Shaping a minibinder against a YdhG-like domain

The binder covers a patch of β-strands and adjoining loops on a YdhG-like domain-containing protein from Micrococcales. The surface mixes aromatic and other nonpolar side chains with polar and charged ones. The binder is a helical protein of 81 residues.

Target: MENRNPDVDLWLENYDNPQRELVAKIRAFILDCDPAVKEAIKWQAPTFMYKGNIASFFPKAKKNVTLMFHQGASIQDEDGLLEGDGEVSRVARFVDGADFEAKKSALRTVILAWIHERS

Starting binder: MKSKAELRRELRSVMLQIISILRFLKAQGIDVKKVVYEKVPGLGSVVKKYAAYLRRDPGSVSAEEIEELLREARRVLRQLQ

Modelled complex:
């Protein structure tokens, strides 16, 4: 894919976490939502961007894969994927591959909602 | 020309974004003081000024003061992103 960044590949190769394969799967899915989505390592975490930072993986989480949506409160979240009640940020959690499969349509909707608002 | 109320809302939004990033880094075990405060000019100043701002009566703070703090906060946020 044109929007893949080798720095994130390297980060994943060195990511010693039981959830590494699920992280890689979710990363690939997010990049596939739209070719304009970019990625980089920011502040030691894989981060997805489209005219601003969409979300970053939370690398220390071991019980689930956690995505931090830095401005998640502003994203239209029809399916209720995003968790939290703060004024700015939200999180999405995926406990395993089956949970991700159940939630991936909602994740796509959130990613595309971010892009739509900035288009 | 933005109203004072609009400026207050924008300042709060920018500062909450800054604080959210710092909390995210802290939760990862990063020494935020050593790694971030030392490398982002004005971060310490902005956080301190915002804390002082929050202690003041809203009517006692001029639009110009809010605009200046907002400009500083935006500069800091850009460096964190």
């Amino acid at each position: 894919m044109e929007n893949r960044n080798p720095d994130v590949d390297l980060w994943l190769e060195n990511y010693d976490n039981p959830q590494r394969e699920l992280v890689a799967k979710i990363r690939a899915f997010i990049l596939d939502c739209d070719p304009a989505v970019k990625e980089a390592i920011k502040w030691q975490a894989p981060t997805f961007m489209y005219k601003g930072n969409i979300a970053s993986f939370f690398p220390k989480a071991k019980k689930n894969v956690t995505l931090m949506f830095h401005q998640g409160a502003s994203i239209q979240d029809e399916d209720g994927l995003l968790e939290g009640d703060g004024e700015v940020s939200r999180v999405a959690r995926f406990v395993d591959g089956a949970d991700f499969e159940a939630k991936k349509s909602a994740l796509r909707t959130v990613i595309l909602a971010w892009i739509h608002e900035r288009s | 020309m933005k109203s004072k109320a609009e400026l207050r809302r924008e300042l709060r939004s920018v500062m909450l974004q800054i604080i959210s990033i710092l909390r995210f880094l802290k939760a990862q075990g990063i020494d935020v003081k050593k790694v971030v405060y030392e490398k982002v000019p004005g971060l310490g100043s902005v956080v301190k000024k915002y804390a002082a701002y929050l202690r003041r009566d809203p009517g006692s703070v001029s639009a110009e003061e809010i605009e200046e703090l907002l400009r500083e906060a935006r500069r800091v946020l850009r460096q964190l992103q």

Nothing here has been tested at the bench, so all structures and binding effects are a model's predictions. Each mutant carries swaps in the binder and is compared with the incumbent, the best design so far.

1. F24L is predicted to weaken binding greatly. The binder's Phe24, in helix 1, lies against the target's Ala45, Ser56, Phe58 and Met68. With leucine there, the model finds no reliable placement for the binder. Leucine is also hydrophobic, so the ring's size and flatness probably matter.

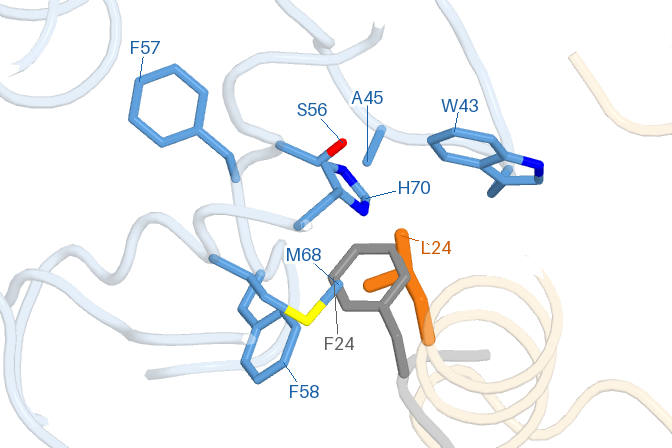
F24L near target Trp43, Ala45, Ser56, Phe58 and Met68, with the old side chain gray, the new one orange and target residues blue. Only one of the repeated predictions is pictured each time, with dashes for its possible hydrogen bonds; some don't hold up in repeat predictions, and the text doesn't count them.

2. L16R+Q28A is less likely to bind, by the model. In helix 1, Leu16 rests on the target's Glu87 and Val88, and Gln28 on its Phe58 and Pro59. One swap adds charge and the other shortens a side chain, but the mutant's position is too uncertain to show which hurts.

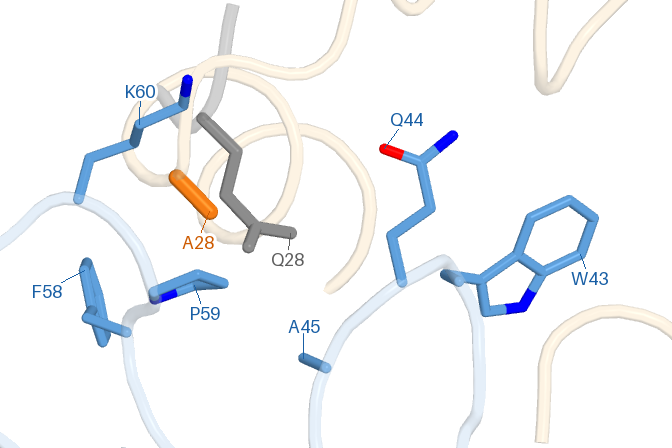
Q28A near target Phe58 and Pro59.

3. S20E+Q81R is computed to be unfavorable. Ser20, in helix 1, only grazes the target's Met68, His70 and Ser89, while the terminal Gln81 hydrogen-bonds through backbone to target Lys42. No dependable complex emerges. Glutamate may be costly to bury beside methionine, or arginine may be repelled by the lysine.

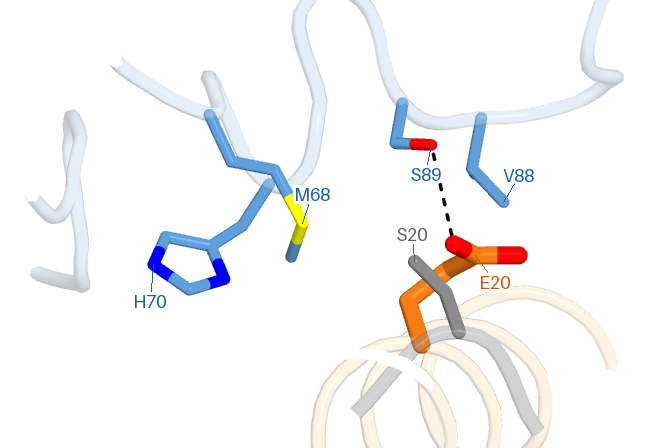
S20E near target Met68, His70, Val88 and Ser89.

4. L25V+Q28N is predicted to strengthen binding and becomes the incumbent. In helix 1, Val25 touches target Trp43 as leucine did, and Asn28 keeps target Pro59 but leaves Phe58. The backbone hydrogen bond from binder Leu80 to Trp43 is lost. These contacts do not explain the gain, though shorter side chains may let the helix settle better.

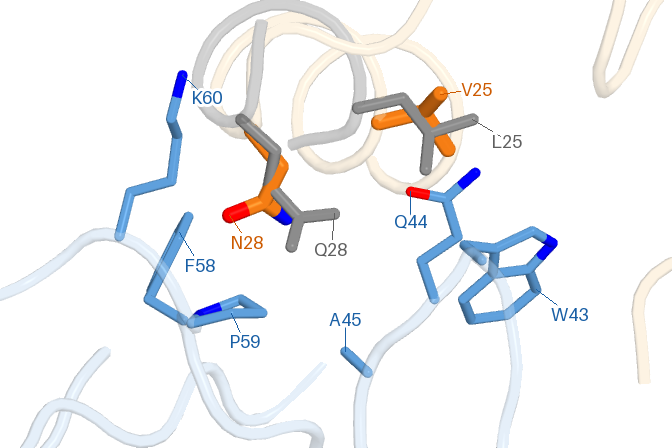
L25V+Q28N near target Trp43, Phe58 and Pro59.

5. With R12H+Q81A, the model makes binding less likely. Arg12, in helix 1, forms a salt bridge with target Glu87, whereas the shorter, mostly neutral histidine offers only a hydrogen bond. Ala81 preserves the backbone bond to target Lys42, so the lost charge pair is the likelier cause.

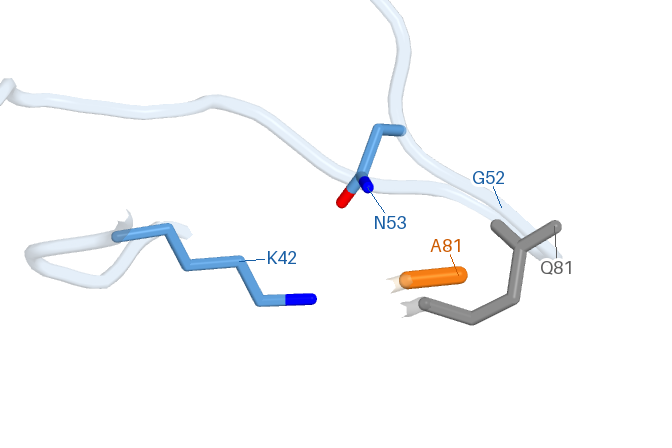
Q81A near target Lys42 and Asn53.

6. F24L+N28E is computed to be strongly unfavorable. The incumbent's Phe24 also reaches the target's Trp43, Phe57 and His70, and Asn28 sits on its Pro59. The mutant cannot be placed with confidence. Since F24L alone was already very damaging, we learn little about glutamate at 28.

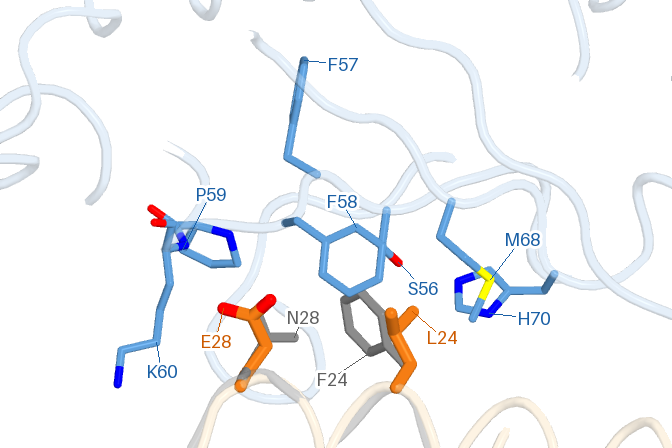
F24L+N28E, laid onto the earlier design's pose, near target Ser56, Phe58, Pro59 and Met68.

7. F24Y+N28Y is predicted to weaken binding. Tyr24 keeps most of the ring's neighbors and hydrogen-bonds to the backbone of target Phe57, but loses Ala45. Tyr28 bonds to the backbone of target Gln44 and spreads over Gln44, Ala45, Pro59 and Lys60, while binder Val35 gains target Trp43. Extra contacts need not help: burying a hydroxyl or accommodating a second ring may cost more than it returns.

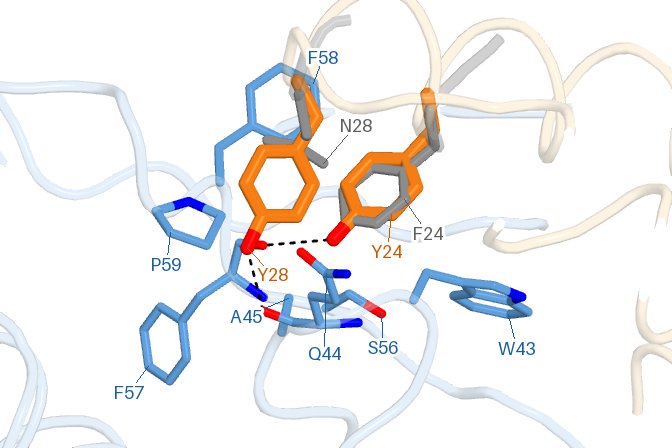
F24Y+N28Y near target Gln44, Ala45, Phe57 and Pro59.

8. V25L+N28A+K39N is far less likely to bind, by the model, and has no settled orientation. In the incumbent, Val25 meets target Trp43 and Asn28 meets target Pro59. Lys39, in helix 2, has no lasting contact with the target, so any effect there may be indirect.

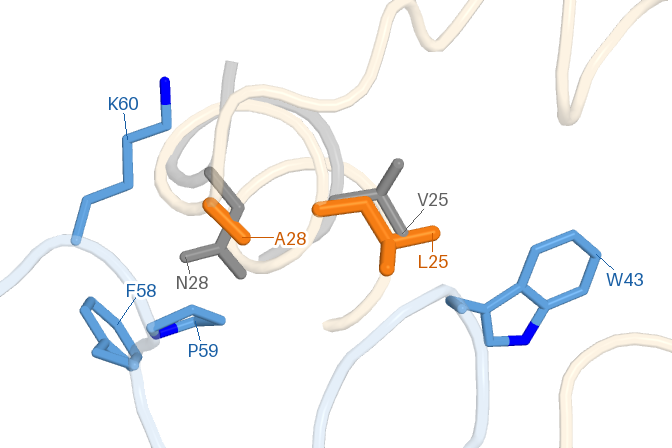
V25L+N28A near target Trp43, Phe58 and Pro59.

9. For L16M+N28D+L80A, the model predicts much weaker binding. The swaps alter residues that meet the target's Glu87 and Val88, its Pro59, and its Asn53, to which Leu80 in helix 4 now makes a backbone hydrogen bond. Aspartate adds charge and alanine removes hydrophobic bulk, but without a trustworthy complex we cannot assign the blame.

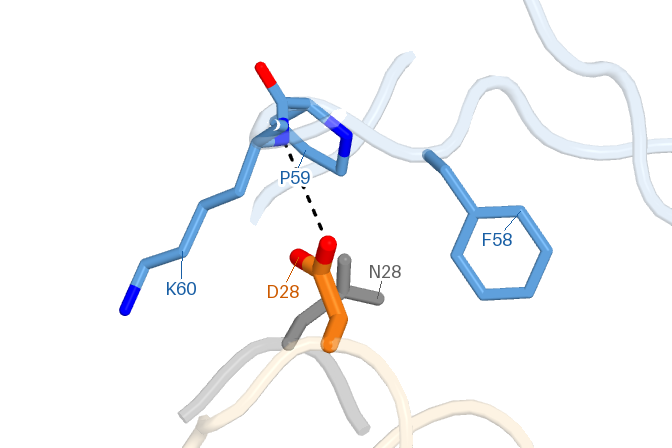
N28D near target Phe58, Pro59 and Lys60.

10. V25L+N28A is computed to be unfavorable. Leu25 and Ala28 still touch target Trp43 and Pro59, respectively. However, Trp43 trades the binder's Ile21 and Phe24 for Ile30, Val36 and Val40, suggesting a shifted fit. Mutant 8 differs only by K39N and fares worse, so that swap appears harmful here, perhaps because asparagine is poor at supporting a helix.

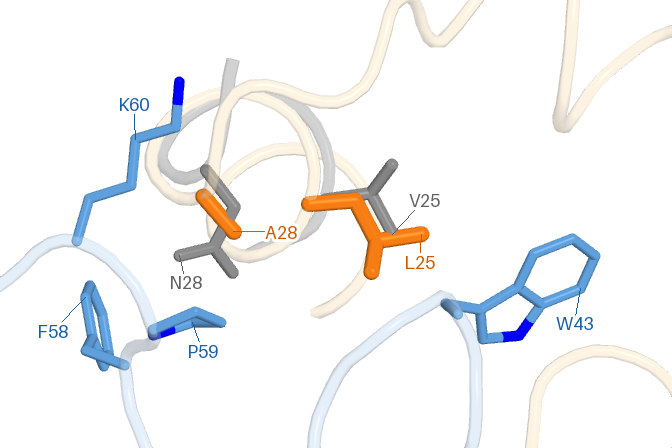
V25L+N28A near target Trp43 and Pro59.

11. L16W leaves predicted binding about the same. Tryptophan lies on the target's Glu87 and Val88 just as leucine does. This spot apparently has room for a large ring without rewarding it, and Leu16 stays.

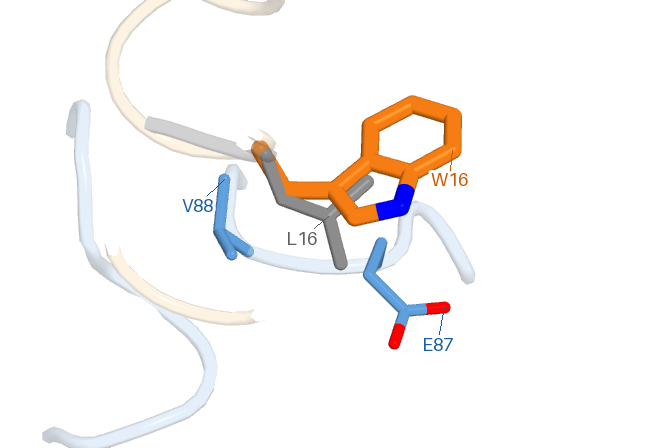
L16W near target Glu87 and Val88.

12. R12H+Q17N makes binding less likely, by the model. His12 again reduces the salt bridge with target Glu87 to a hydrogen bond. In helix 1, Gln17 hydrogen-bonds to target Gln71, while asparagine, one carbon shorter, merely touches it. Both polar links seem to need reach, although their costs cannot be separated.

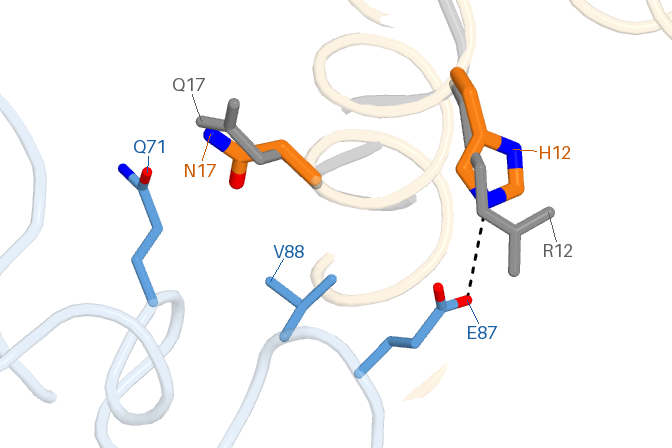
R12H+Q17N near target Gln71 and Glu87.

13. R12K+G29Q is computed to be roughly neutral and is not kept. Lys12 preserves the salt bridge with target Glu87. Loop residue Gly29 brushes target Lys60, whereas Gln29 finds no regular partner, and binder Val35 picks up target Trp43. Set beside the histidine mutants, this suggests that position 12 needs a long, positive side chain.

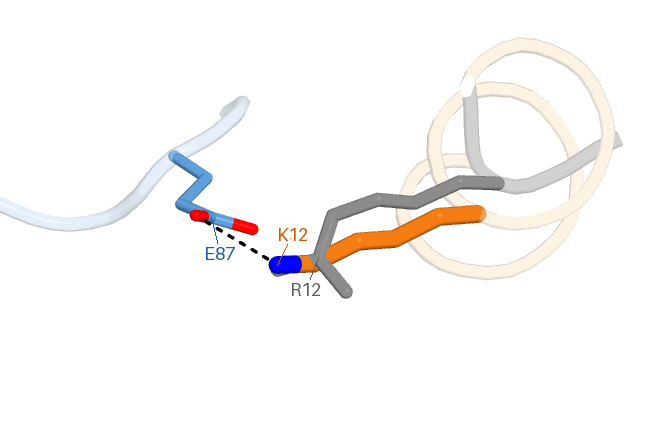
R12K near target Glu87.

14. S20V is predicted to strengthen binding, giving a new incumbent. Serine only skims the target's Met68, His70, Val88 and Ser89, but valine packs against Met68 and Ser89, probably filling a gap with nonpolar surface. Farther along, binder Asn28 gains a hydrogen bond to the backbone of target Trp43, and binder Ile30 and Val36 gain contact with that tryptophan. As the only swap, valine earns the credit.

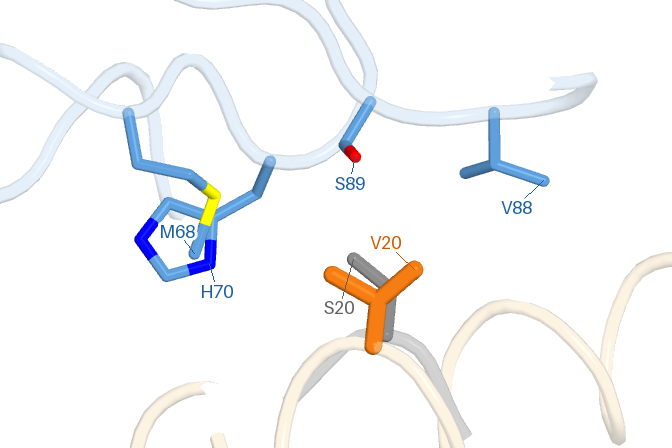
S20V near target Met68, His70, Val88 and Ser89.

15. V20Y+F24A is computed to be highly unfavorable. Val20 and Phe24, a helical turn apart, share the target's Met68, and the model cannot seat the mutant reliably. Alanine removes the ring that covers target Ala45, Ser56, Phe57 and Phe58, which may suffice to explain the loss. Tyrosine may also crowd the space that valine fills.

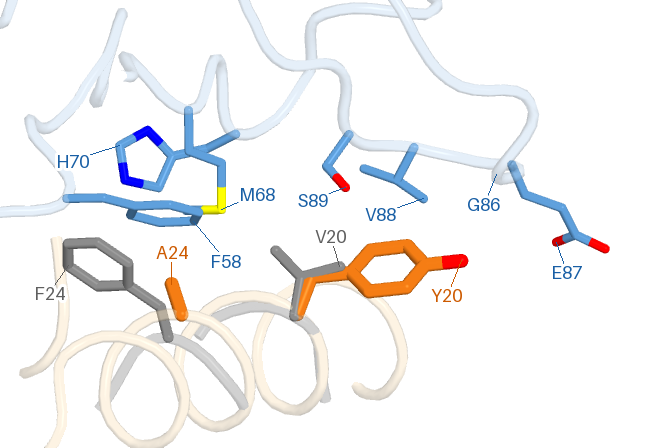
V20Y+F24A near target Phe58, Met68, His70 and Ser89.

16. L16G+I21L+Q79K is more likely to bind, by the model, and takes over as incumbent. Gly16 gives up target Glu87 and only brushes Val88. Position 21, in helix 1, moves from light contact with target Trp43 to light contact with Asn53 and His70. Position 79, in helix 4, has no stable target contact before or after. Binder Val35 replaces Val36 against Trp43, and Gln81 loses its backbone bond to target Lys42. The contacts offer no clear reason for the gain, and no swap can be singled out.

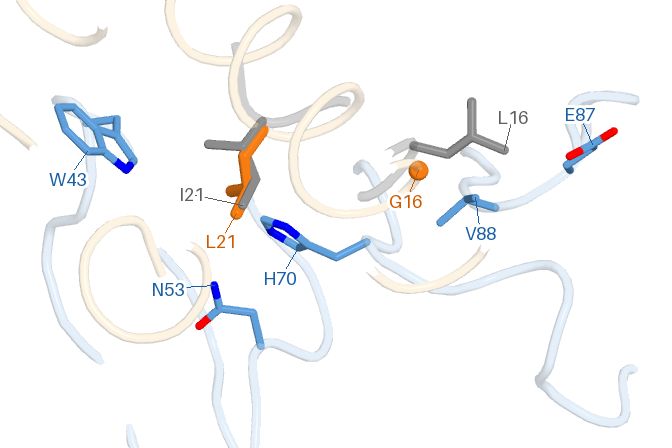
L16G+I21L near target Trp43, Asn53, His70, Glu87 and Val88.

17. S45D+L54A+Q81E makes little difference to predicted binding, so the incumbent stands. Binder positions 45 and 54, in helix 3, have no consistent contact with the target in either form. Glu81, like glutamine, scarcely meets target Lys42 and Asn53, so the added charge forms no salt bridge.

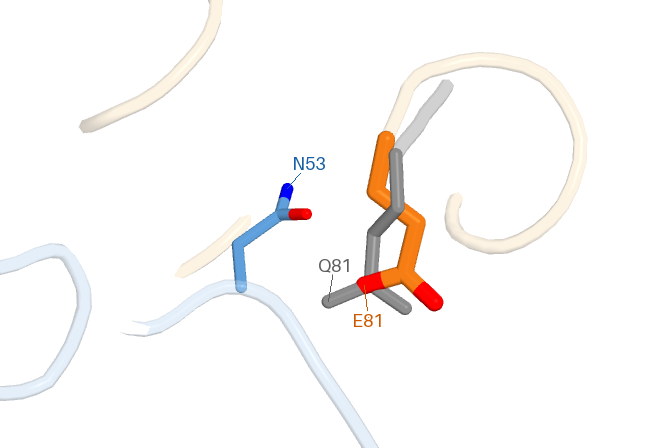
Q81E near target Asn53.

The best design is mutant 16, which carries L16G+S20V+I21L+L25V+Q28N+Q79K. It is predicted to be far more likely to bind than the starting design, and the model is confident of its interface.

Final binder: MKSKAELRRELRSVMGQIIVLLRFVKANGIDVKKVVYEKVPGLGSVVKKYAAYLRRDPGSVSAEEIEELLREARRVLRKLQ

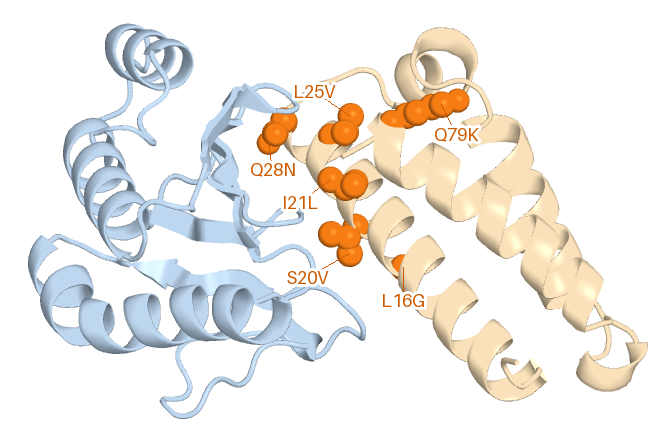
The final complex, with the target pale blue, the binder pale orange and side chains that differ from the start as orange spheres.

What does this target want? The predictions favor an interface carried mainly by helix 1, centered on phenylalanine at binder position 24 against the target's Trp43, Ala45, Ser56, Phe58 and Met68. Beside it, they favor a compact nonpolar residue, valine, at 20, against target Met68, Val88 and Ser89. Binder Ala27 adds contact with Phe58.

Around target Trp43, the favored arrangement is nonpolar cover from binder Val25, Ile30, Val35 and Leu80, with hydrogen bonds from Asn28 and the Leu80 backbone. The evidence supports Val25 and Asn28 as a pair. At the other end of the helix, the predictions favor arginine or lysine at 12 for target Glu87 and, more tentatively, glutamine at 17 for target Gln71. Position 16 accepts sizes from glycine to tryptophan.

The predictions argue most clearly against shrinking Phe24, and also against histidine at 12 and asparagine at 39. Glutamate or tyrosine at 20, and alanine, acids or tyrosine at 28, appear only in losing combinations, so they are best avoided, though none is tested alone.